The target is a plasmid stabilization system protein from Pirellulaceae.

Target sequence: MSRYLLSHSANANLDEIAGDASNAVAILEALHNTFQVLANHPGVGTLREDLLPGIRVFSPPRPANNYVIFFYPISGGIEVAAVIHGSRDWISMFTDGFRPKKS

Starting nanobody, numbered sequentially rather than by an antibody scheme: QVQLQESGGGLVQPGGSLRLSCAASGTTRPLYHVGWYRQAPGKERELVASIRLFQEPEYAESVEGRFTISRDNVKNTLYLQMNSLKPEDTAMYYCRDFISDSWGQGTQVTVSS

The two are predicted to dock like this:
């Protein structure tokens, strides 16, 4: 089975969801199930080279449907770069040097 | 406010085992991102193990293969199984909820001949 890796920034995004959302466990479960689907089928996401070279985006199903998953295909699966609420200004976040923090 | 209480510390011989528990109260939801830290005398507090719900645990290199973090979502309790204990594992052990930035009071683990 293909696998998914979560960047430090993606994990910080998931922690924010855990702290902010009233149905956080259901949202996070749906996100993790979606990460596995994308790991198995990386081409399903939409290529968005206007944001970053090679990055793909995908909108997960309910109850996580208000979030957007940003990811890269990698050997053996995907790397999840970010999980951002759909109402936020994504372009500004990527152009301001968005990078995962070391743990 | 999430409240955390550790237990299970004690004195053990090298090569022995202990199981630490961290009971959470003040919330009805499973904790998402939790972990164990330790602080030895004269040293900085260090992360030992952490786990996020739906993800594999992460461990400090010094404890990998010897310690196992786990959780019981029904009891809302975090565990640290510590096997093959060494004198350098002697420290005060703390649990932390990363989401609320809550800490327990700590439980002492002493590994001595």
């Amino acid at each position: 089975m293909s696998r998914y890796l979560l960047s430090h920034s993606a994990n910080a995004n998931l922690d924010e969801i855990a702290g902010d959302a009233s149905n956080a466990v259901a949202i996070l479960e749906a996100l993790h199930n979606t990460f596995q689907v994308l790991a198995n089928h990386p081409g399903v996401g939409t290529l968005r080279e206007d944001l970053l070279p090679g990055i793909r985006v995908f909108s997960p199903p309910r109850p996580a449907n208000n979030y957007v998953i940003f990811f890269y295909p990698i050997s053996g699966g995907i790397e999840v770069a970010a999980v951002i609420h759909g109402s936020r200004d994504w372009i500004s976040m990527f152009t301001d040097g968005f990078r995962p923090k070391k743990s | 406010q999430v409240q955390l209480q550790e237990s299970g510390g004690g004195l053990v011989q090298p090569g022995g085992s202990l199981r630490l528990s961290c009971a959470a109260s003040g919330t009805t939801r499973p904790l998402y991102h939790v972990g164990w830290y330790r602080q030895a005398p004269g040293k900085e507090r260090e992360l030992v193990a952490s786990i996020r719900l739906f993800q594999e645990p992460e461990y400090a290199e010094s404890v990998e293969g010897r310690f196992t973090i786990s959780r019981d979502n029904v009891k809302n309790t975090l565990y640290l199984q510590m096997n093959s204990l060494k004198p350098e594992d002697t420290a005060m052990y703390y649990c932390r909820d990363f989401i609320s930035d809550s800490w327990g009071q700590g439980t002492q683990v002493t590994v001595s001949s």

All structures and binding effects described here are predicted by computation, not measured in a laboratory.

## Trial 1: R52Q

The binder's R52, in CDR2, rests against target N11 and forms a salt bridge with target D15, both on a helix. With R52Q, computed binding goes down sharply. The variant has no reliable docked position. Glutamine is shorter and neutral, so losing the charge pair is a likely cause, and the starting design stays.

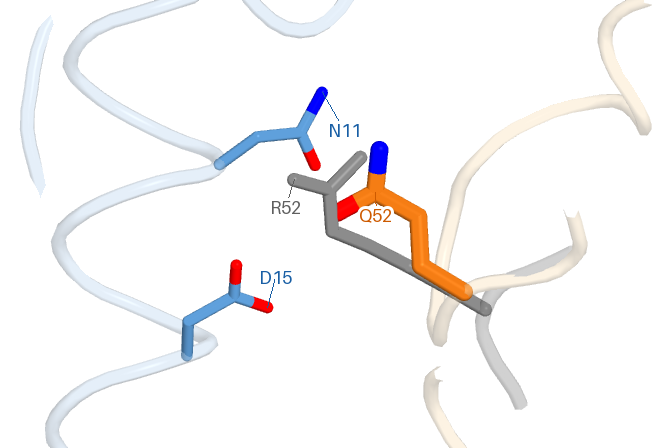
R52Q laid onto the earlier pose near target N11 and D15, with the old side chain gray, the new one orange and target residues blue. These views use one predicted model apiece and draw its polar contacts as dashes; the discussion ignores those that don't recur across predictions.

## Trial 2: F54W

F54W enlarges a CDR2 aromatic that lies against the target's helical L28, E29 and H32. The edit is expected to enhance affinity. Tryptophan meets the same residues, and its broader ring probably covers them more fully. F54W is carried forward into the best design so far.

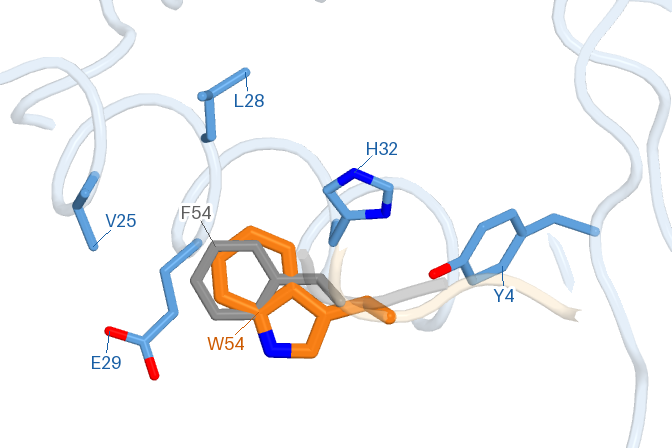
F54W beside target Y4, V25, L28, E29 and H32.

## Trial 3: R52S

R52S puts a small hydroxyl side chain where arginine reaches target N11 and D15. A large reduction in affinity is expected. No convincing complex emerges, plausibly because serine has neither the length to lie along N11 nor the charge to pair with D15. R52 stays.

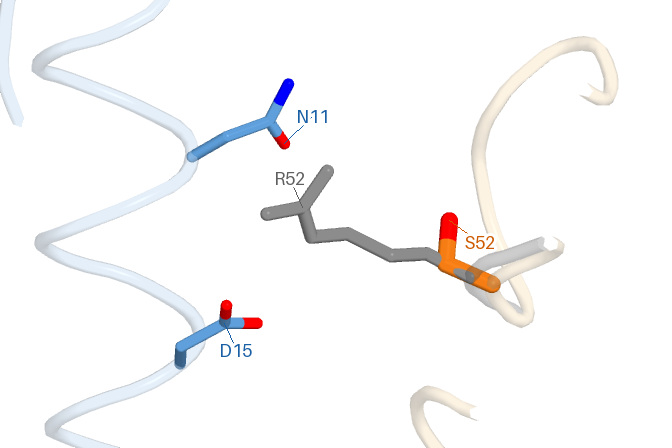
R52S laid onto the earlier pose, with target N11 and D15.

## Trial 4: Q55T

The binder's Q55, in CDR2, contacts L6 on a target strand and H32 on a target helix, and hydrogen-bonds to target N11. Q55T sends computed binding far down and is dropped. Threonine only grazes L6 and H32 and makes no bond to N11, suggesting that it is too short. Binder R29 also loses a hydrogen bond to the backbone of target S22, and binder Y32 its contact with target D15.

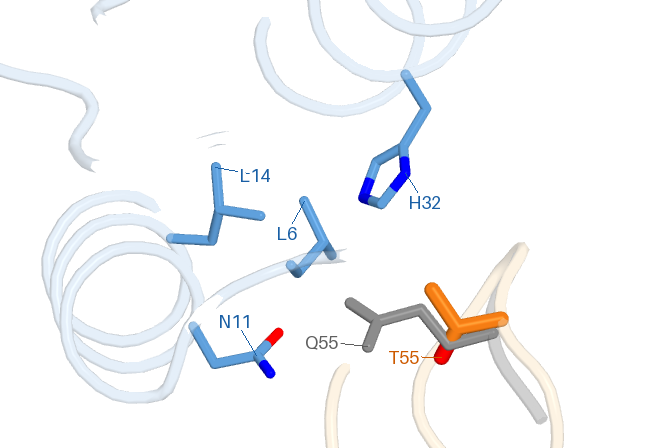
Q55T among target L6, N11, L14 and H32.

## Trial 5: R52I

R52I offers a branched hydrocarbon in place of the arginine that meets target N11 and D15. Computed binding falls steeply, and the edit is discarded. The binder's placement becomes uncertain. Nonpolar bulk seems a poor substitute here, as it leaves the aspartate without its positive partner.

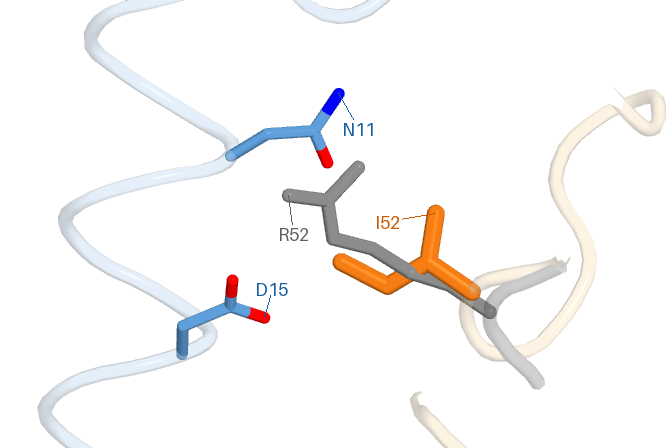
R52I on the earlier pose, next to target N11 and D15.

## Trial 6: H33R

In CDR1, the binder's H33 touches target D15 and hydrogen-bonds to it. H33R is expected to leave affinity about the same. Arginine forms a salt bridge with D15, while binder R29 loses contact with target V25. Since R52 already pairs with this aspartate, another positive charge may add little. The best design so far keeps H33.

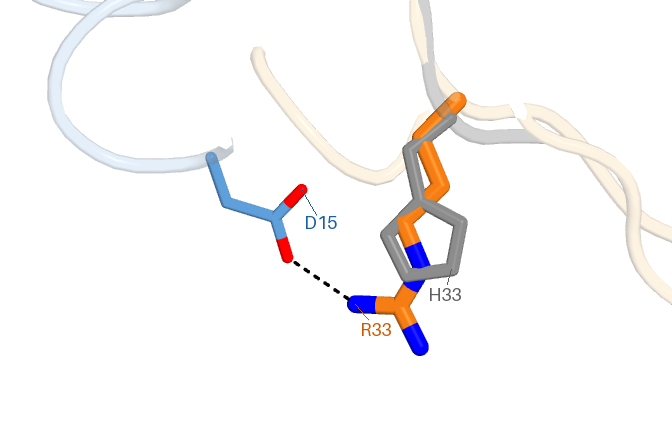
H33R with target D15.

## Trial 7: R29K

R29K keeps the positive charge of a CDR1 residue that hydrogen-bonds to the backbone of target S22 and leans on target V25. Computed binding goes up. Lysine merely brushes those residues and lacks the hydrogen bond, so the contacts do not explain the gain. R29K joins F54W in the best design so far.

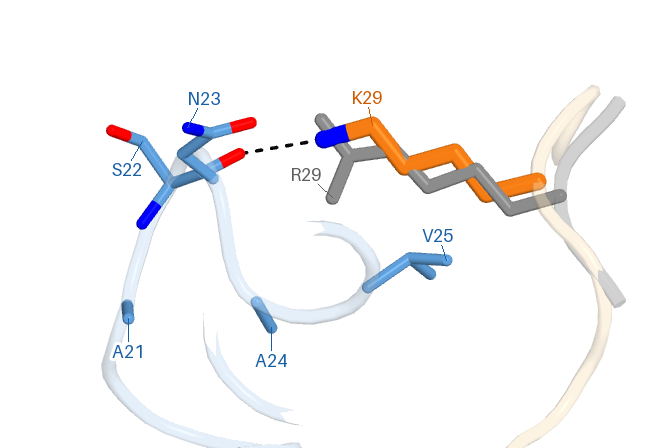
R29K near target A21, S22, N23, A24 and V25.

## Trial 8: W54S

The binder's W54 now covers target V25, L28, E29 and H32, with a backbone hydrogen bond to that histidine. Shrinking it by W54S is expected to reduce affinity greatly. The modelled binder finds no dependable position, probably because serine cannot cover the helix surface that either aromatic ring did. Tryptophan is retained.

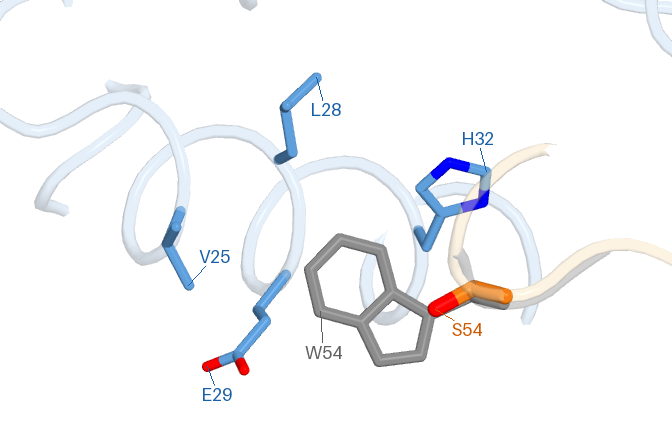
W54S facing target V25, L28, E29 and H32.

## Trial 9: P30T

The binder's P30, in CDR1, makes only glancing contact with target V25. P30T is expected to enhance affinity. Threonine touches V25 just as lightly, so direct contact offers no explanation, though removing proline's backbone constraint might let the loop settle differently. The best design so far now carries R29K/P30T/F54W.

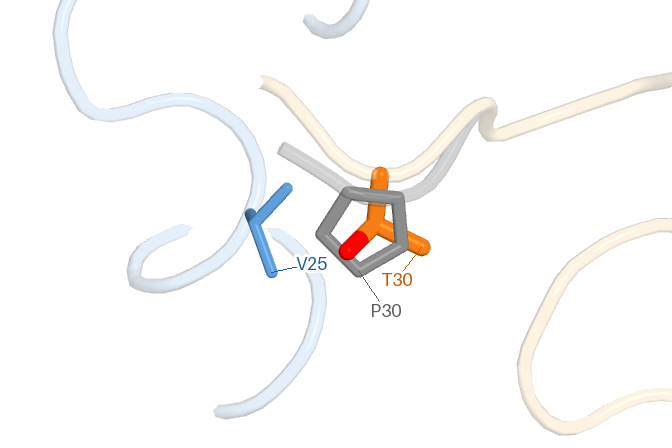
P30T beside target V25.

## Trial 10: Y32Q

The binder's Y32, in CDR1, sits against target L14, D15, A18 and L28 and hydrogen-bonds to target H32. After Y32Q, computed binding goes down by a wide margin. No trustworthy arrangement of the complex is found. Glutamine can hydrogen-bond, but it presumably lacks the broad ring needed against the leucines and alanine. The edit is set aside.

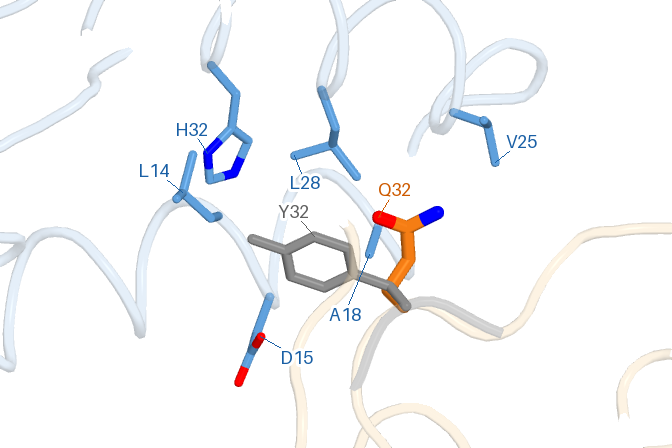
Y32Q laid onto the earlier pose among target L14, D15, A18, V25, L28 and H32.

## Trial 11: L53Y

L53Y places an aromatic ring at a CDR2 position where leucine scarcely reaches target H32. It is expected to reduce affinity substantially, so L53 stays. Tyrosine gains no closer contact, and the neighboring W54 loses the backbone hydrogen bond that it makes to target Y4 in the best design so far. The ring may disturb how the loop sits.

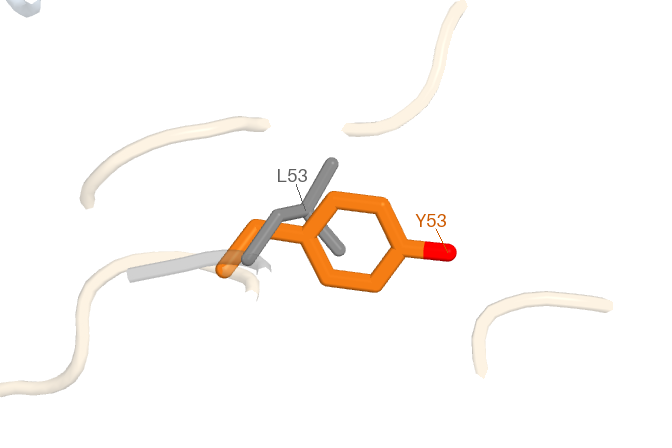
L53Y, with no target residue close enough to be drawn.

## Trial 12: K29L

The binder's K29 now skims target A18 and the loop residue A21. With K29L, computed binding goes down. Leucine holds no lasting contact with the target. A flexible, charged side chain may suit this edge of the interface better, although that would not explain lysine's advantage over arginine. K29 remains.

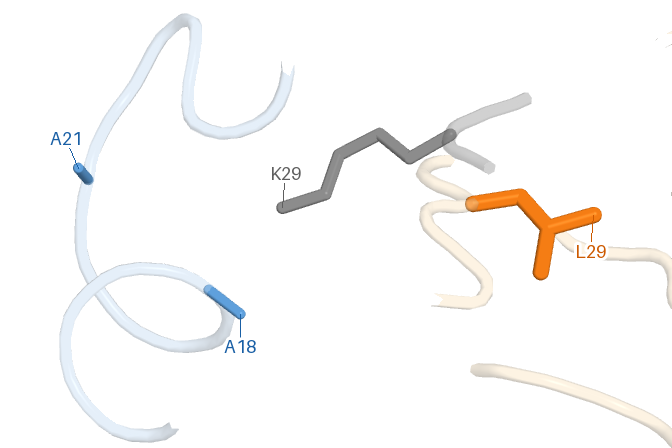
K29L near target A18 and A21.

## Trial 13: H33N

H33N exchanges the binder histidine that rests on and hydrogen-bonds to target D15 for a smaller amide. Affinity is expected to be much reduced, and the edit is not kept. The docking becomes unreliable. Histidine and arginine both engage D15, so asparagine may simply lack the reach or bulk to do so.

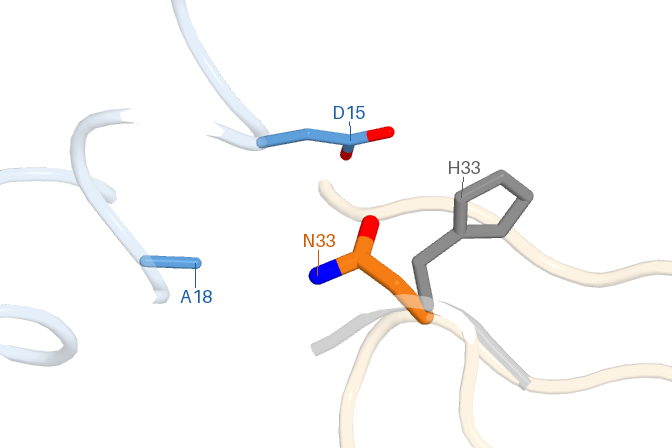
H33N on the earlier pose, with target D15 and A18.

## Trial 14: Y32H

Y32H puts a smaller, more polar ring in place of the binder tyrosine that contacts target L14, D15, A18, L28 and H32. Computed binding drops heavily. The new histidine still meets D15, A18 and L28 and even hydrogen-bonds to D15, but it loses L14 and the bond to the target's H32. Tyrosine's full reach appears to matter more than the new bond, and Y32 is retained.

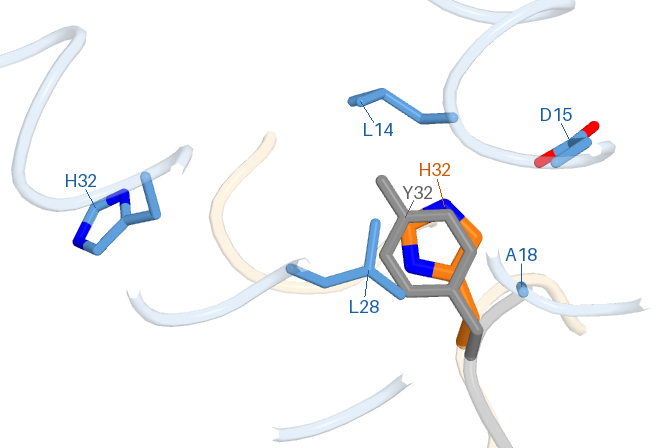
Y32H surrounded by target L14, D15, A18, L28 and H32.

## Trial 15: Y32R

Y32R brings a long, charged side chain to the same site, where tyrosine lies against target L14, D15, A18 and L28 and bonds to target H32. The edit is expected to reduce affinity severely and is left out. The variant cannot be placed with confidence. Despite the nearby aspartate, this largely nonpolar patch probably accommodates a charge poorly.

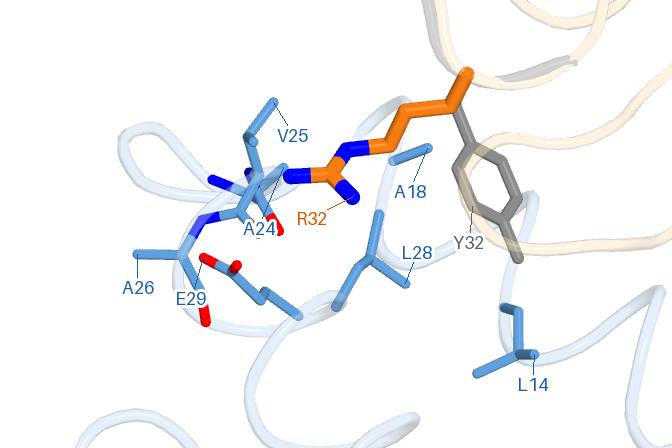
Y32R laid onto the earlier pose near target L14, A18, V25, L28 and E29.

## Trial 16: K29V

K29V substitutes a short, branched side chain for the binder lysine that lightly touches target A18 and A21. Computed binding goes down, so lysine stays. Like leucine, valine keeps no persistent contact. Binder T30 settles against target V25, but W54 loses its backbone hydrogen bond to target Y4, hinting at an unfavorable shift across the interface.

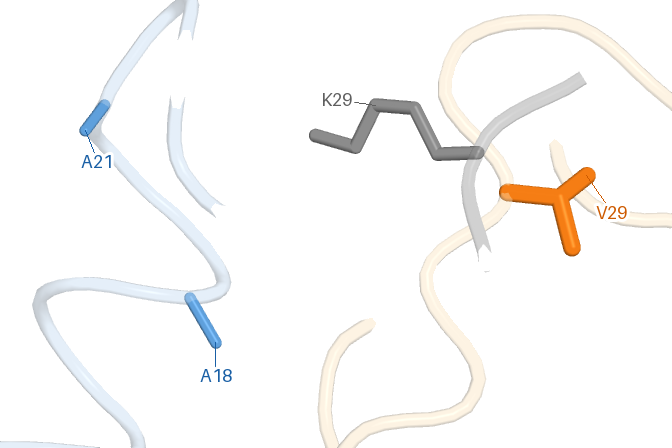
K29V beside target A18 and A21.

## Trial 17: W54R

The binder's W54 spans target V25, L28, E29 and H32 and has its backbone hydrogen bond to target Y4. For W54R, the expected reduction in affinity is large. No credible bound structure results. Arginine could in principle pair with E29, but this surface seems to need an aromatic face over the valine and leucine. W54 is kept.

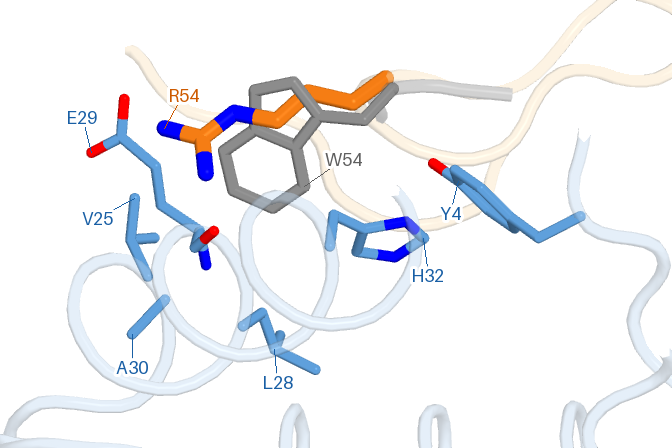
W54R on the earlier pose, with target Y4, V25, L28, E29 and H32.

## Trial 18: R52Q

R52Q is tried again, now in the design carrying R29K/P30T/F54W, where arginine still contacts target N11 and pairs with target D15. Once more, computed binding goes far down and the edit is dropped. The complex is again poorly defined, suggesting that the gains elsewhere cannot replace this salt bridge.

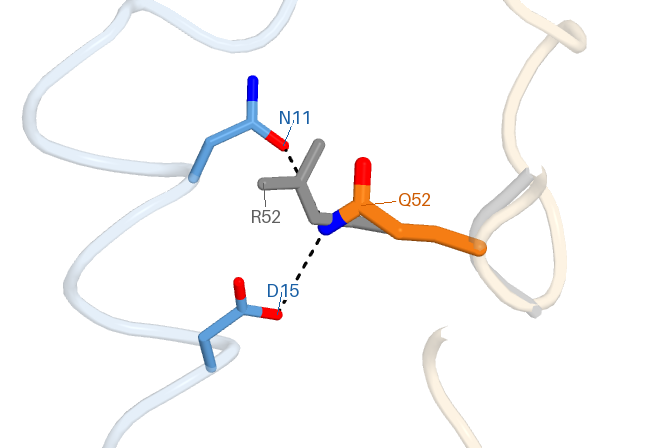
R52Q with target N11 and D15.

## Trial 19: Q55W

Q55W installs a bulky ring where the binder's glutamine touches target L6 and H32 and hydrogen-bonds to target N11. This is expected to reduce affinity markedly, and Q55 stays. Tryptophan lies along the target's Y4, L5 and L6, giving up both H32 and N11. As with threonine, the missing link to the helices is a likely cause.

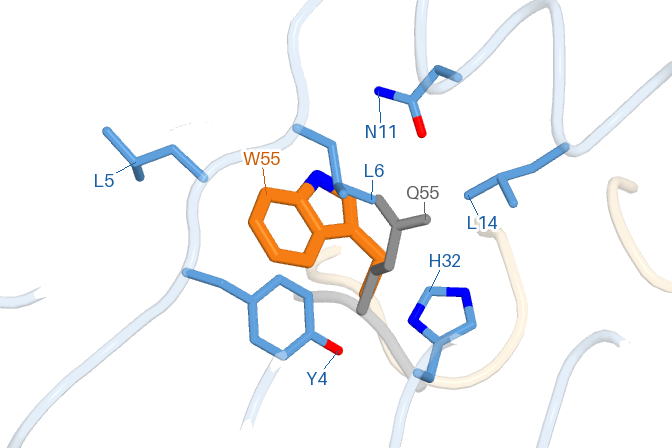
Q55W among target Y4, L5, L6, N11, L14 and H32.

## What the predictions favor

The best design overall carries R29K/P30T/F54W. Its computed binding is far stronger than that of the starting nanobody, and its interface is predicted with confidence.

Final sequence: QVQLQESGGGLVQPGGSLRLSCAASGTTKTLYHVGWYRQAPGKERELVASIRLWQEPEYAESVEGRFTISRDNVKNTLYLQMNSLKPEDTAMYYCRDFISDSWGQGTQVTVSS

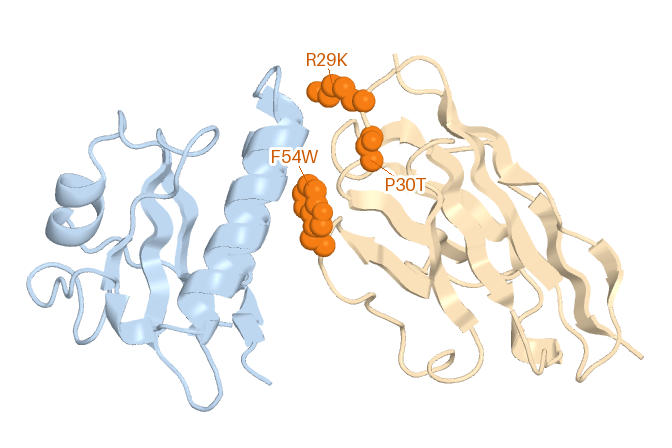
The whole final complex, with the target pale blue, the binder pale orange and the side chains that differ from the start as orange spheres.

The predictions favor large aromatics against the target's helices: tyrosine at binder position 32, reaching target L14, A18, L28 and H32, and tryptophan at 54, covering target V25, L28, E29 and H32. Around target D15, they favor arginine at binder position 52 for the salt bridge, and histidine or arginine at 33. Binder Q55 supplies the length and amide to link target L6, N11 and H32. Binder I99, in CDR3, also rests on target D15 and A18, but was never varied.

At the binder's margin, lysine at 29 and threonine at 30 are preferred, for reasons the contacts leave unclear. The changes to avoid are replacing either aromatic with a smaller or charged residue, removing the charge at 52, shortening 33 to asparagine, putting threonine or tryptophan at 55, and introducing tyrosine at 53 or an aliphatic side chain at 29.